# A nanobody against GD10691

An asparagine in a loop of the target protein, GD10691, sits between side chains from the nanobody's CDR1 and CDR3. The site around it includes a short helix and a second loop bearing a phenylalanine. All structures and binding effects here are computed, and none has been tested by experiment.

Target sequence: MLFLDDAKMKNFTSCFKEKDFLKFFFNRLRLNKTNRYETEFPYISLCGRERNFIRCDDTPVVFTEQLRKDDTEVLSFAHSGQVLTLPYEPHKLYMDPRNGRVYHPATPQAGGIGLVRSKLAIELSQHFEFPAGEASPTHFRWNGERLELQNEWVSNTRRFPMNEECK

Starting nanobody: QVQLQESGGGLVQAGGSLRLSCAGSGRTSGIFIMAWFRQAPGKEREFVSSILMRNGGAVYRDSVKGRFTIARDNAANAVYLQMNSLKPEDTAVYYCAAPELGGEYRYWGQGTQVTVSS

Computed backbone of the complex, before any changes:
Amino acid sequence: MLFLDDAKMKNFTSCFKEKDFLKFFFNRLRLNKTNRYETEFPYISLCGRERNFIRCDDTPVVFTEQLRKDDTEVLSFAHSGQVLTLPYEPHKLYMDPRNGRVYHPATPQAGGIGLVRSKLAIELSQHFEFPAGEASPTHFRWNGERLELQNEWVSNTRRFPMNEECK
Amino acid sequence: QVQLQESGGGLVQAGGSLRLSCAGSGRTSGIFIMAWFRQAPGKEREFVSSILMRNGGAVYRDSVKGRFTIARDNAANAVYLQMNSLKPEDTAVYYCAAPELGGEYRYWGQGTQVTVSS
Repeated sequence: MLFLDDAKMKNFTSCFKEKDFLKFFFNRLRLNKTNRYETEFPYISLCGRERNFIRCDDTPVVFTEQLRKDDTEVLSFAHSGQVLTLPYEPHKLYMDPRNGRVYHPATPQAGGIGLVRSKLAIELSQHFEFPAGEASPTHFRWNGERLELQNEWVSNTRRFPMNEECK
Repeated sequence: QVQLQESGGGLVQAGGSLRLSCAGSGRTSGIFIMAWFRQAPGKEREFVSSILMRNGGAVYRDSVKGRFTIARDNAANAVYLQMNSLKPEDTAVYYCAAPELGGEYRYWGQGTQVTVSS
């Protein structure tokens, strides 16, 4: 769930269903580097001179659907259909071993990482391959191929910093 | 619907050991991870350990690594937490939990008290 500070987000609920507004909002989404409220509101969205401080349950980008677009596969986010999509990179899927949540790269401006949610996460998780006795998968089956997972990118994100303790 | 029940808590002296158990019942076929959390008075609930039910892969909070061991019994739909070298700071209510598919921890037991006296 995505929350804006104060009543602005409540006033924009119907506007988030309009595809042009969703495109505007996510194109202006940034990590909060303002030195204000960074712990409570890790993200901001810029609107003219205003900064909308954003908190969310996990990540602001949430992938909900896998689609074909121009003969390539993409992941769609914010329930936008083909409006908000990023290239699907199955070798970069990451599962958090503490809870089984699945993540995929997102634009660096939006924090570099997005949660794969709901039905999509369930479908993708079936293809992870785990070594005996290991909490993290090492391979992903896709289109008849067995891809080696490349998860180095995860430690470069604010969501999973390299030196933060397990919580 | 999944139901989780903890047992095995109690009072123990520092340096001692306890073994917690968590039995799952109901629609357990969708449970792929089981975990232990704990909550001390006045503090937030914190992750202790988790285990993948399919292969036994385990994760531990840094402060309990080497002292606590999580294990599973798939036939019993159960997990266990062997706690050795207990410290007063391990005093808490320990909760068994399982996420639904998609990763949110939705199923919780009632908790079992662990008290470590110096």

Numbering runs sequentially along each chain, and residues are the nanobody's unless marked as the target's. Each variant is made from, and compared with, the template, meaning the best design so far.

## The CDR2 and CDR3 loops

Problem: How do Arg54 to Tyr, Gly57 to Thr and Gly103 to Ser change predicted affinity?

Solution: They probably lower it greatly. In the template, CDR2's Arg54 rests on target Phe130, Gly57 skims target residues 133–135, and CDR3's Gly103 lies near target Asn99 and Arg101. Replacing the glycines may crowd the interface, but the variant has no reliable pose to show this.

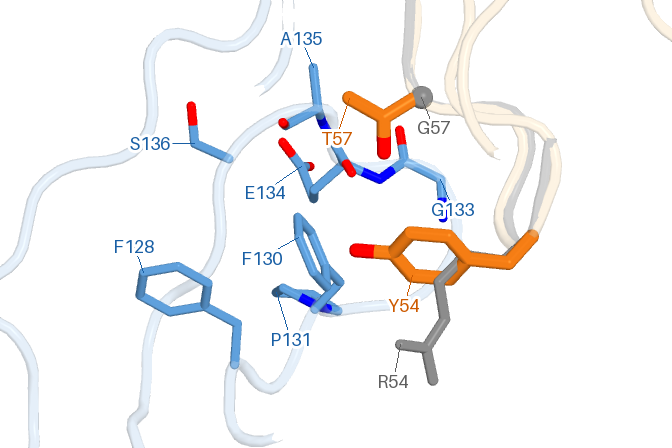
Arg54 to Tyr and Gly57 to Thr, overlaid on the template's pose near target Phe130 and Glu134, with old side chains gray, new ones orange and target residues blue. Each close-up shows one of several predicted models, with close polar atoms joined by dashes; the description keeps to bonds found in a majority of the models.

Problem: Pick the word for the Glu104 to Arg variant's predicted binding: stronger or weaker?

Solution: Stronger. Glu104, in CDR3, only grazes target Arg101. Arginine forms salt bridges with target Asp57 and Glu165, which plausibly outweigh having target Arg101's positive charge nearby. Tyr105 also gains packing on target Glu165. This variant becomes the template.

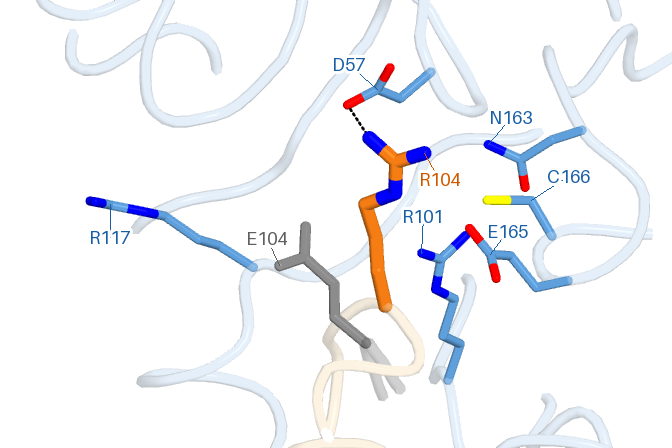
Glu104 to Arg, with target Asp57, Arg101 and Glu165.

Problem: True or false: a variant with Leu52 to Met, Pro99 to Asn and Gly102 to Ala would outperform the template in modeled binding.

Solution: False, the two would roughly tie. In CDR3, the new Asn99 hydrogen-bonds to the backbone of target Asn99, while Ala102 bonds through its backbone to target Ser118 and packs on target Ala121. In CDR2, Met52 keeps leucine's contact with target Phe130 but loses target Ala135, and Arg54 leaves that phenylalanine. Gains and losses may cancel, and the template stays.

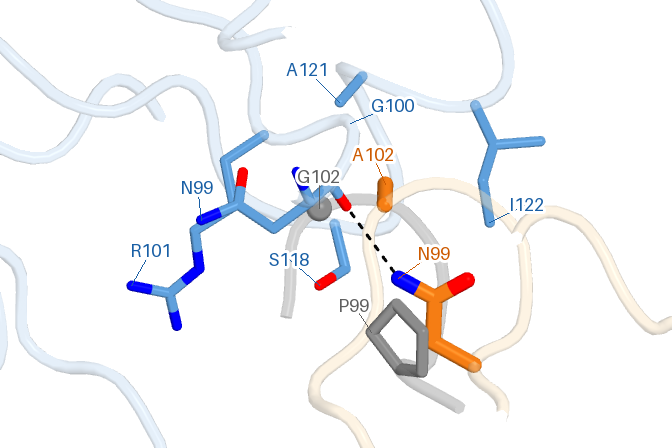
Gly102 to Ala and Pro99 to Asn, with target Asn99, Ser118 and Ala121.

## Around target Phe130 and Asn99

Problem: Explain what Gly57 to Ala does to predicted binding.

Solution: It impairs binding severely. Alanine presses on target Gly133, Glu134 and Ala135, which glycine only skims, while Ser50 loses its packing on target Arg98. More contact need not mean a better fit: even a methyl group may be too large here, or CDR2 may need a backbone shape that favors glycine.

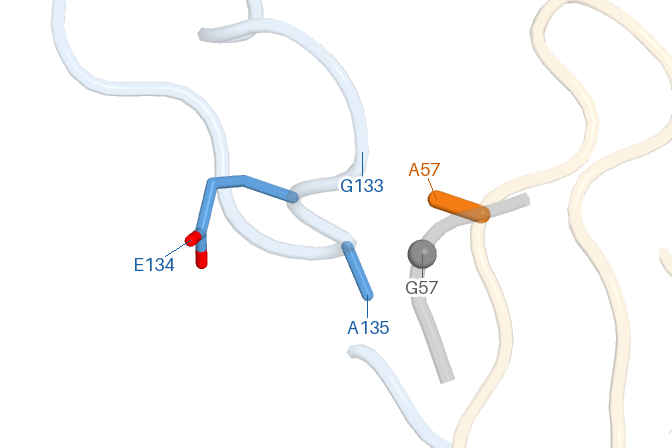
Gly57 to Ala, with target Gly133, Glu134 and Ala135.

Problem: Is predicted binding gained or reduced with Leu52 to Met, Arg54 to Ser and Gly102 to Ala?

Solution: Greatly reduced. Met52 again misses target Ala135, and the short Ser54 gives up target Phe130. Ala102 still bonds to target Ser118. Thinner packing along CDR2 is a possible cause, though no single mutation can be blamed.

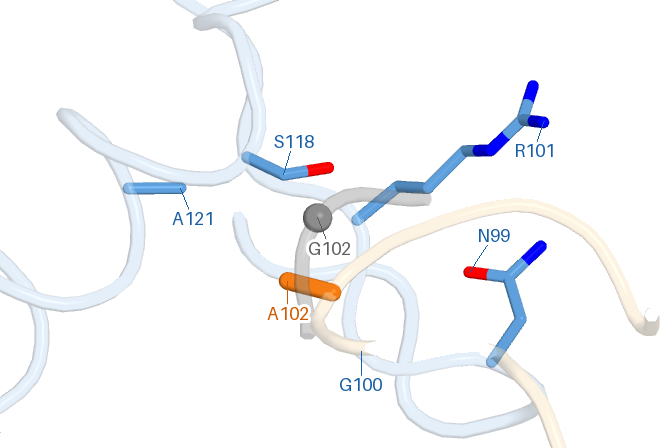
Gly102 to Ala, with target Ser118 and Ala121.

Problem: How does Ile33 to Val change predicted affinity?

Solution: It probably lowers it sharply. Ile33, in CDR1, packs on target Asn99, whereas valine, one carbon smaller, only brushes that loop. Ser50 and Tyr105 lose packing too, suggesting that isoleucine's reach helps seat the surrounding interface.

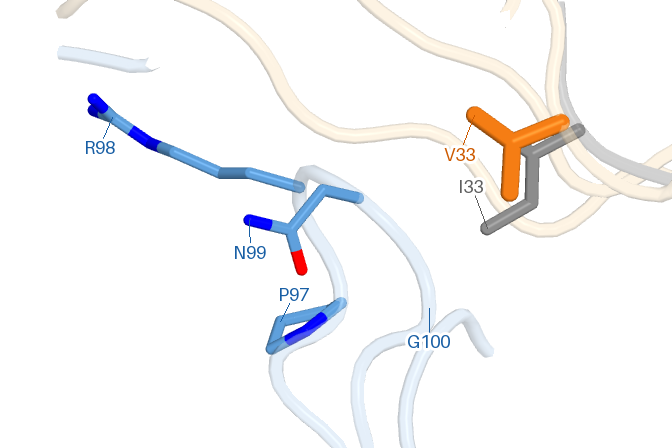
Ile33 to Val, with target Arg98, Asn99 and Gly100.

Problem: Is modeled binding stronger or weaker with Arg54 to Ser, Gly102 to Ala and Arg106 to Lys?

Solution: Neither; about equal, so the template stays. Ser54 again loses target Phe130, while Ala102 bonds to target Ser118 and Leu101 gains packing there. Neither residue at CDR3 position 106 makes steady contact. Losing Arg54 thus appears tolerable in this combination, which retains Leu52.

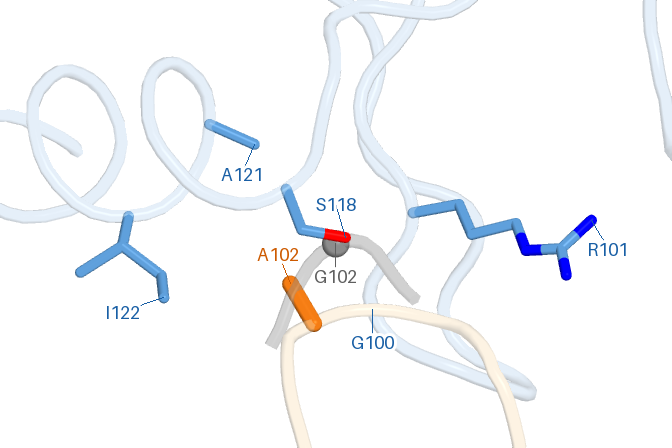
Gly102 to Ala, with target Ser118, Ala121 and Ile122.

## The target's helix and flanking loops

Problem: True or false: Leu101 to Met, Gly102 to Thr and Gly103 to Arg together would improve predicted binding.

Solution: False, the variant would fall far behind. Met101 preserves packing on target Ile122, but Thr102 makes only glancing contact, and Arg103 loses glycine's backbone hydrogen bond to target Arg101. Larger side chains may distort this CDR3 turn, and Arg103 also brings like charges together.

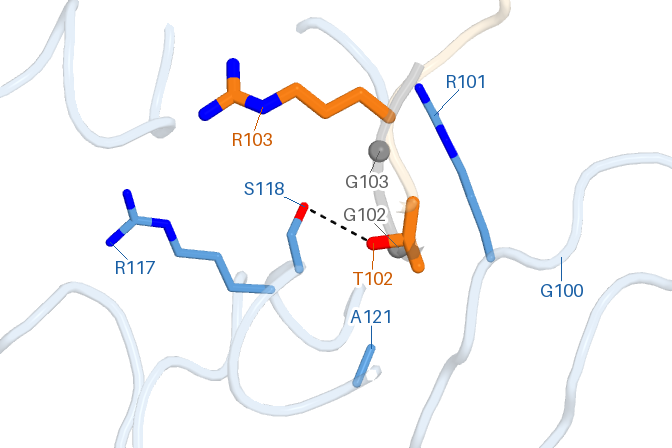
Gly103 to Arg and Gly102 to Thr, with target Arg101, Ser118 and Ala121.

Problem: Explain what Ser50 to Phe, Gly57 to Leu and Pro99 to Asn do to modeled binding.

Solution: They impair it severely, leaving no dependable pose. The template's Ser50, in CDR2, hydrogen-bonds to the backbone of target Pro97, which a phenylalanine side chain cannot do. Leucine also adds bulk at position 57, where alanine alone is already costly.

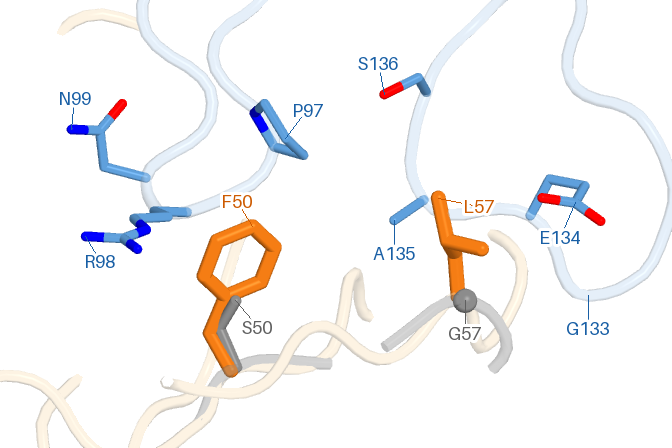
Gly57 to Leu and Ser50 to Phe, overlaid on the template's pose near target Pro97, Arg98 and Glu134.

Problem: Is predicted binding gained or reduced with Asn55 to Ile, Leu101 to Val and Gly103 to Ser?

Solution: Much reduced. CDR2's Asn55 hydrogen-bonds to the backbone of target Pro131 and Glu134, and isoleucine trades this for packing on target Phe130. Val101 still reaches target Ile122, but Ser103 loses the bond to target Arg101. The missing hydrogen bonds likely contribute.

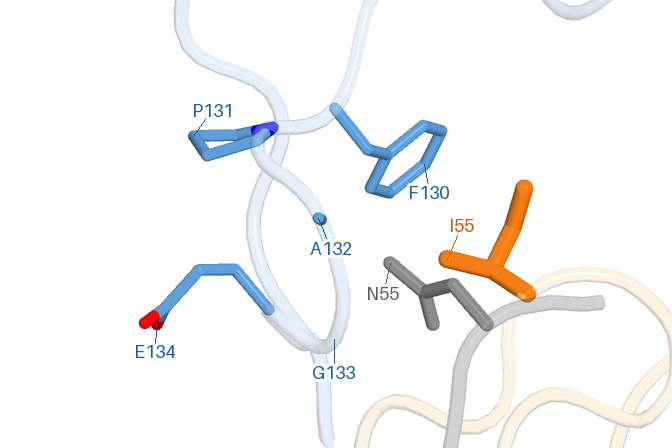
Asn55 to Ile, with target Phe130, Pro131 and Glu134.

Problem: How do Gly57 to Asn, Ala58 to Pro and Tyr105 to Phe change predicted affinity?

Solution: They probably lower it greatly, and no trustworthy pose emerges. Asparagine and proline may reshape CDR2 where it skims target Gly133 and Ala135. Phenylalanine also lacks the hydroxyl with which Tyr105 bonds to the backbone of target Arg98.

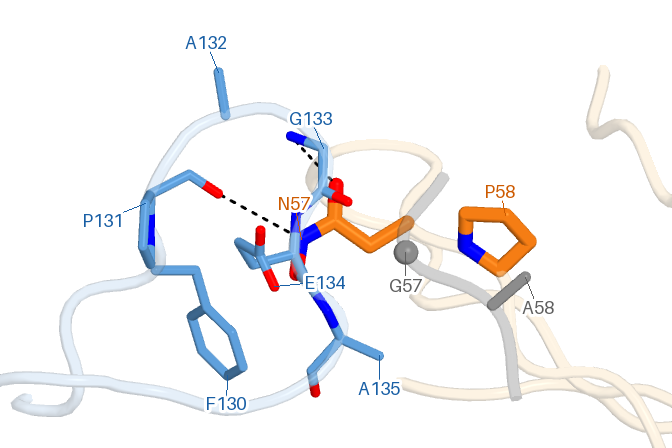
Gly57 to Asn and Ala58 to Pro, with target Gly133, Glu134 and Ala135.

Problem: Pick the word for predicted binding with Ser50 to Glu, Gly56 to Ala and Gly102 to Thr: stronger or weaker?

Solution: Weaker, by far. Glutamate cannot donate serine's hydrogen bond to target Pro97, and threonine adds a branched side chain beside the target helix. Gly56 has no steady target contact but may help CDR2 turn. Without a credible pose, the cause remains open.

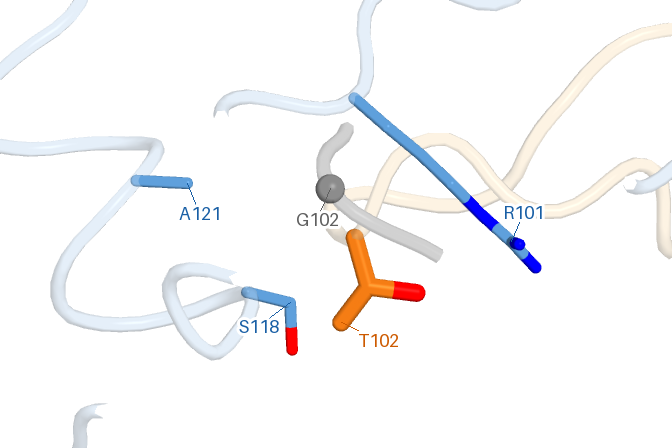
Gly102 to Thr, overlaid on the template's pose near target Arg101, Ser118 and Ala121.

## CDR3 and its neighbors

Problem: True or false: a variant with Pro99 to Asn, Gly102 to Ala and Arg106 to Lys would outperform the template in modeled binding.

Solution: True, it would. Unlike proline, the new Asn99 can donate a hydrogen bond, and it engages the backbone of target Asn99. Ala102 bonds to target Ser118 and packs on target Ala121 and Ile122, while Lys106 makes no steady contact. Phe32 and Leu101 gain packing on target Met95 and Ser125, respectively.

Each mutation has appeared in a tied variant, but here both Leu52 and Arg54 are retained, which may let the gains show. The credit belongs to the combination, which becomes the template.

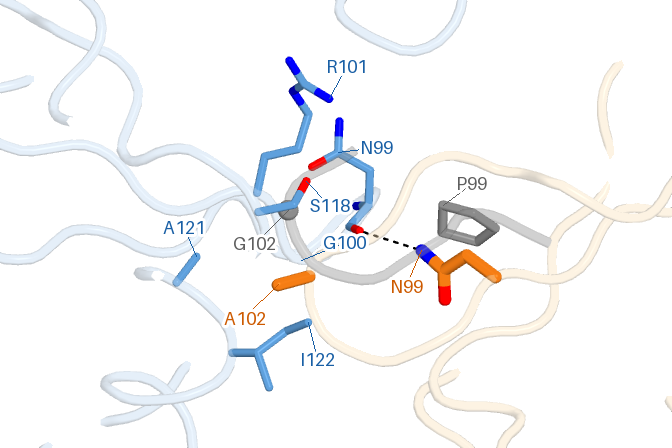
Gly102 to Ala and Pro99 to Asn, with target Asn99, Ser118, Ala121 and Ile122.

Problem: Explain what Arg54 to Tyr, Ala58 to Leu and Arg104 to Ile do to predicted binding.

Solution: They impair it heavily. Tyr54 keeps packing on target Phe130, and Leu58 makes only light contact. Arg104 merely grazes target Glu165 in this template, but isoleucine loses even that. Tyr105 also leaves target Glu165, and framework Glu44 loses its salt bridge to target Lys167, suggesting that this edge of the interface loosens.

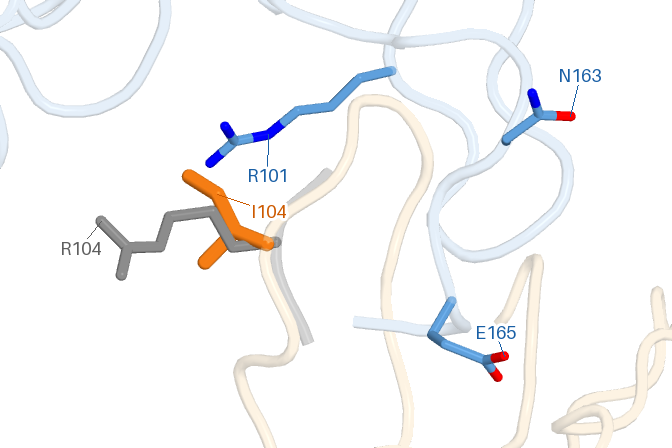
Arg104 to Ile, with target Arg101, Asn163 and Glu165.

Problem: Is modeled binding gained or reduced with Ile33 to Thr, Arg54 to Asn and Tyr105 to Phe?

Solution: Reduced. Thr33, like valine, only brushes target Asn99, and Asn54 leaves target Phe130. Phe105 keeps tyrosine's packing but loses its bond to the backbone of target Arg98. Ser50 picks up a bond there, which may soften the loss.

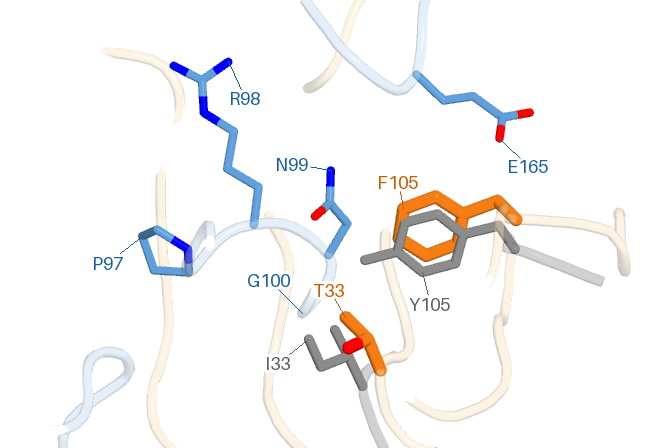
Tyr105 to Phe and Ile33 to Thr, with target Arg98, Asn99 and Glu165.

Problem: How do Gly57 to Thr, Val59 to Pro and Ala102 to Asn change predicted affinity?

Solution: They probably lower it greatly, with no reliable pose. Gly57 again gains a side chain, proline replaces a CDR2 valine that packs on target Pro97 and Arg98, and asparagine may crowd alanine's place against the helix. Their effects cannot be separated.

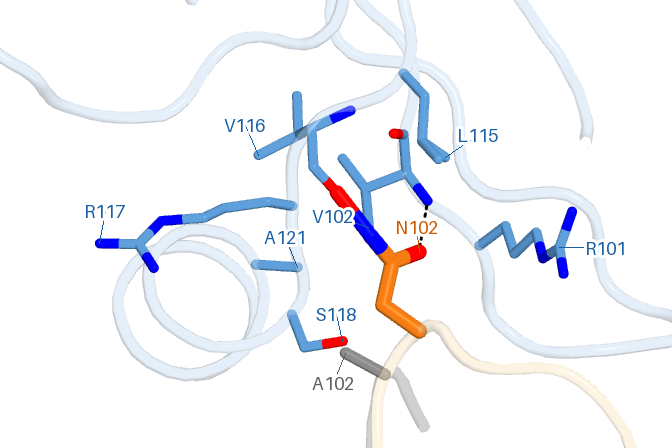
Ala102 to Asn, with target Arg101, Ser118 and Ala121.

## What the target wants

The best design carries Glu104 to Arg, Pro99 to Asn, Gly102 to Ala and Arg106 to Lys. Its interface is modeled with confidence, and it is predicted to bind far better than the start.

Final nanobody: QVQLQESGGGLVQAGGSLRLSCAGSGRTSGIFIMAWFRQAPGKEREFVSSILMRNGGAVYRDSVKGRFTIARDNAANAVYLQMNSLKPEDTAVYYCAANELAGRYKYWGQGTQVTVSS

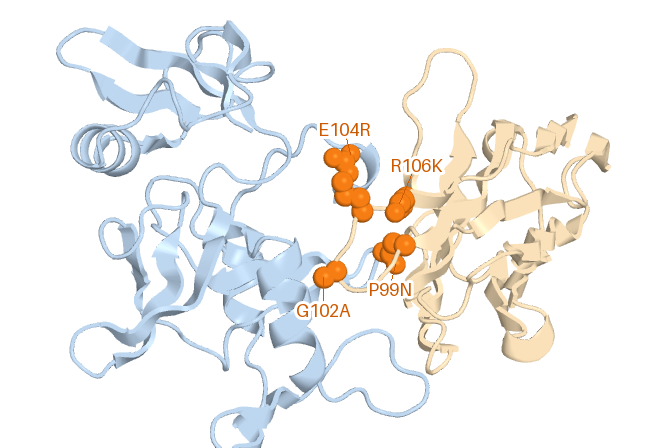
The final complex, with the target pale blue, the nanobody pale orange and the mutated side chains as orange spheres.

Around target Arg98 and Asn99, the predictions favor isoleucine's full reach at 33 and hydrogen-bonding side chains: Tyr105 and, in combination, the nanobody's Asn99. Against the target helix they favor nonpolar Leu101 and small Ala102. Near the acidic target Glu165 they prefer arginine to glutamate at 104, although its salt bridges do not persist in the final model.

Along the target's Phe130 loop, they favor Leu52 for packing, Asn55 for bonds to the backbone, and above all glycine at 57. Arg54 appears more negotiable.

The clearest things to avoid are a side chain at 57 and a shorter one at 33. Replacing Ser50 or Gly103, or going beyond alanine at 102, also looks unfavorable, though that evidence comes only from combined mutations.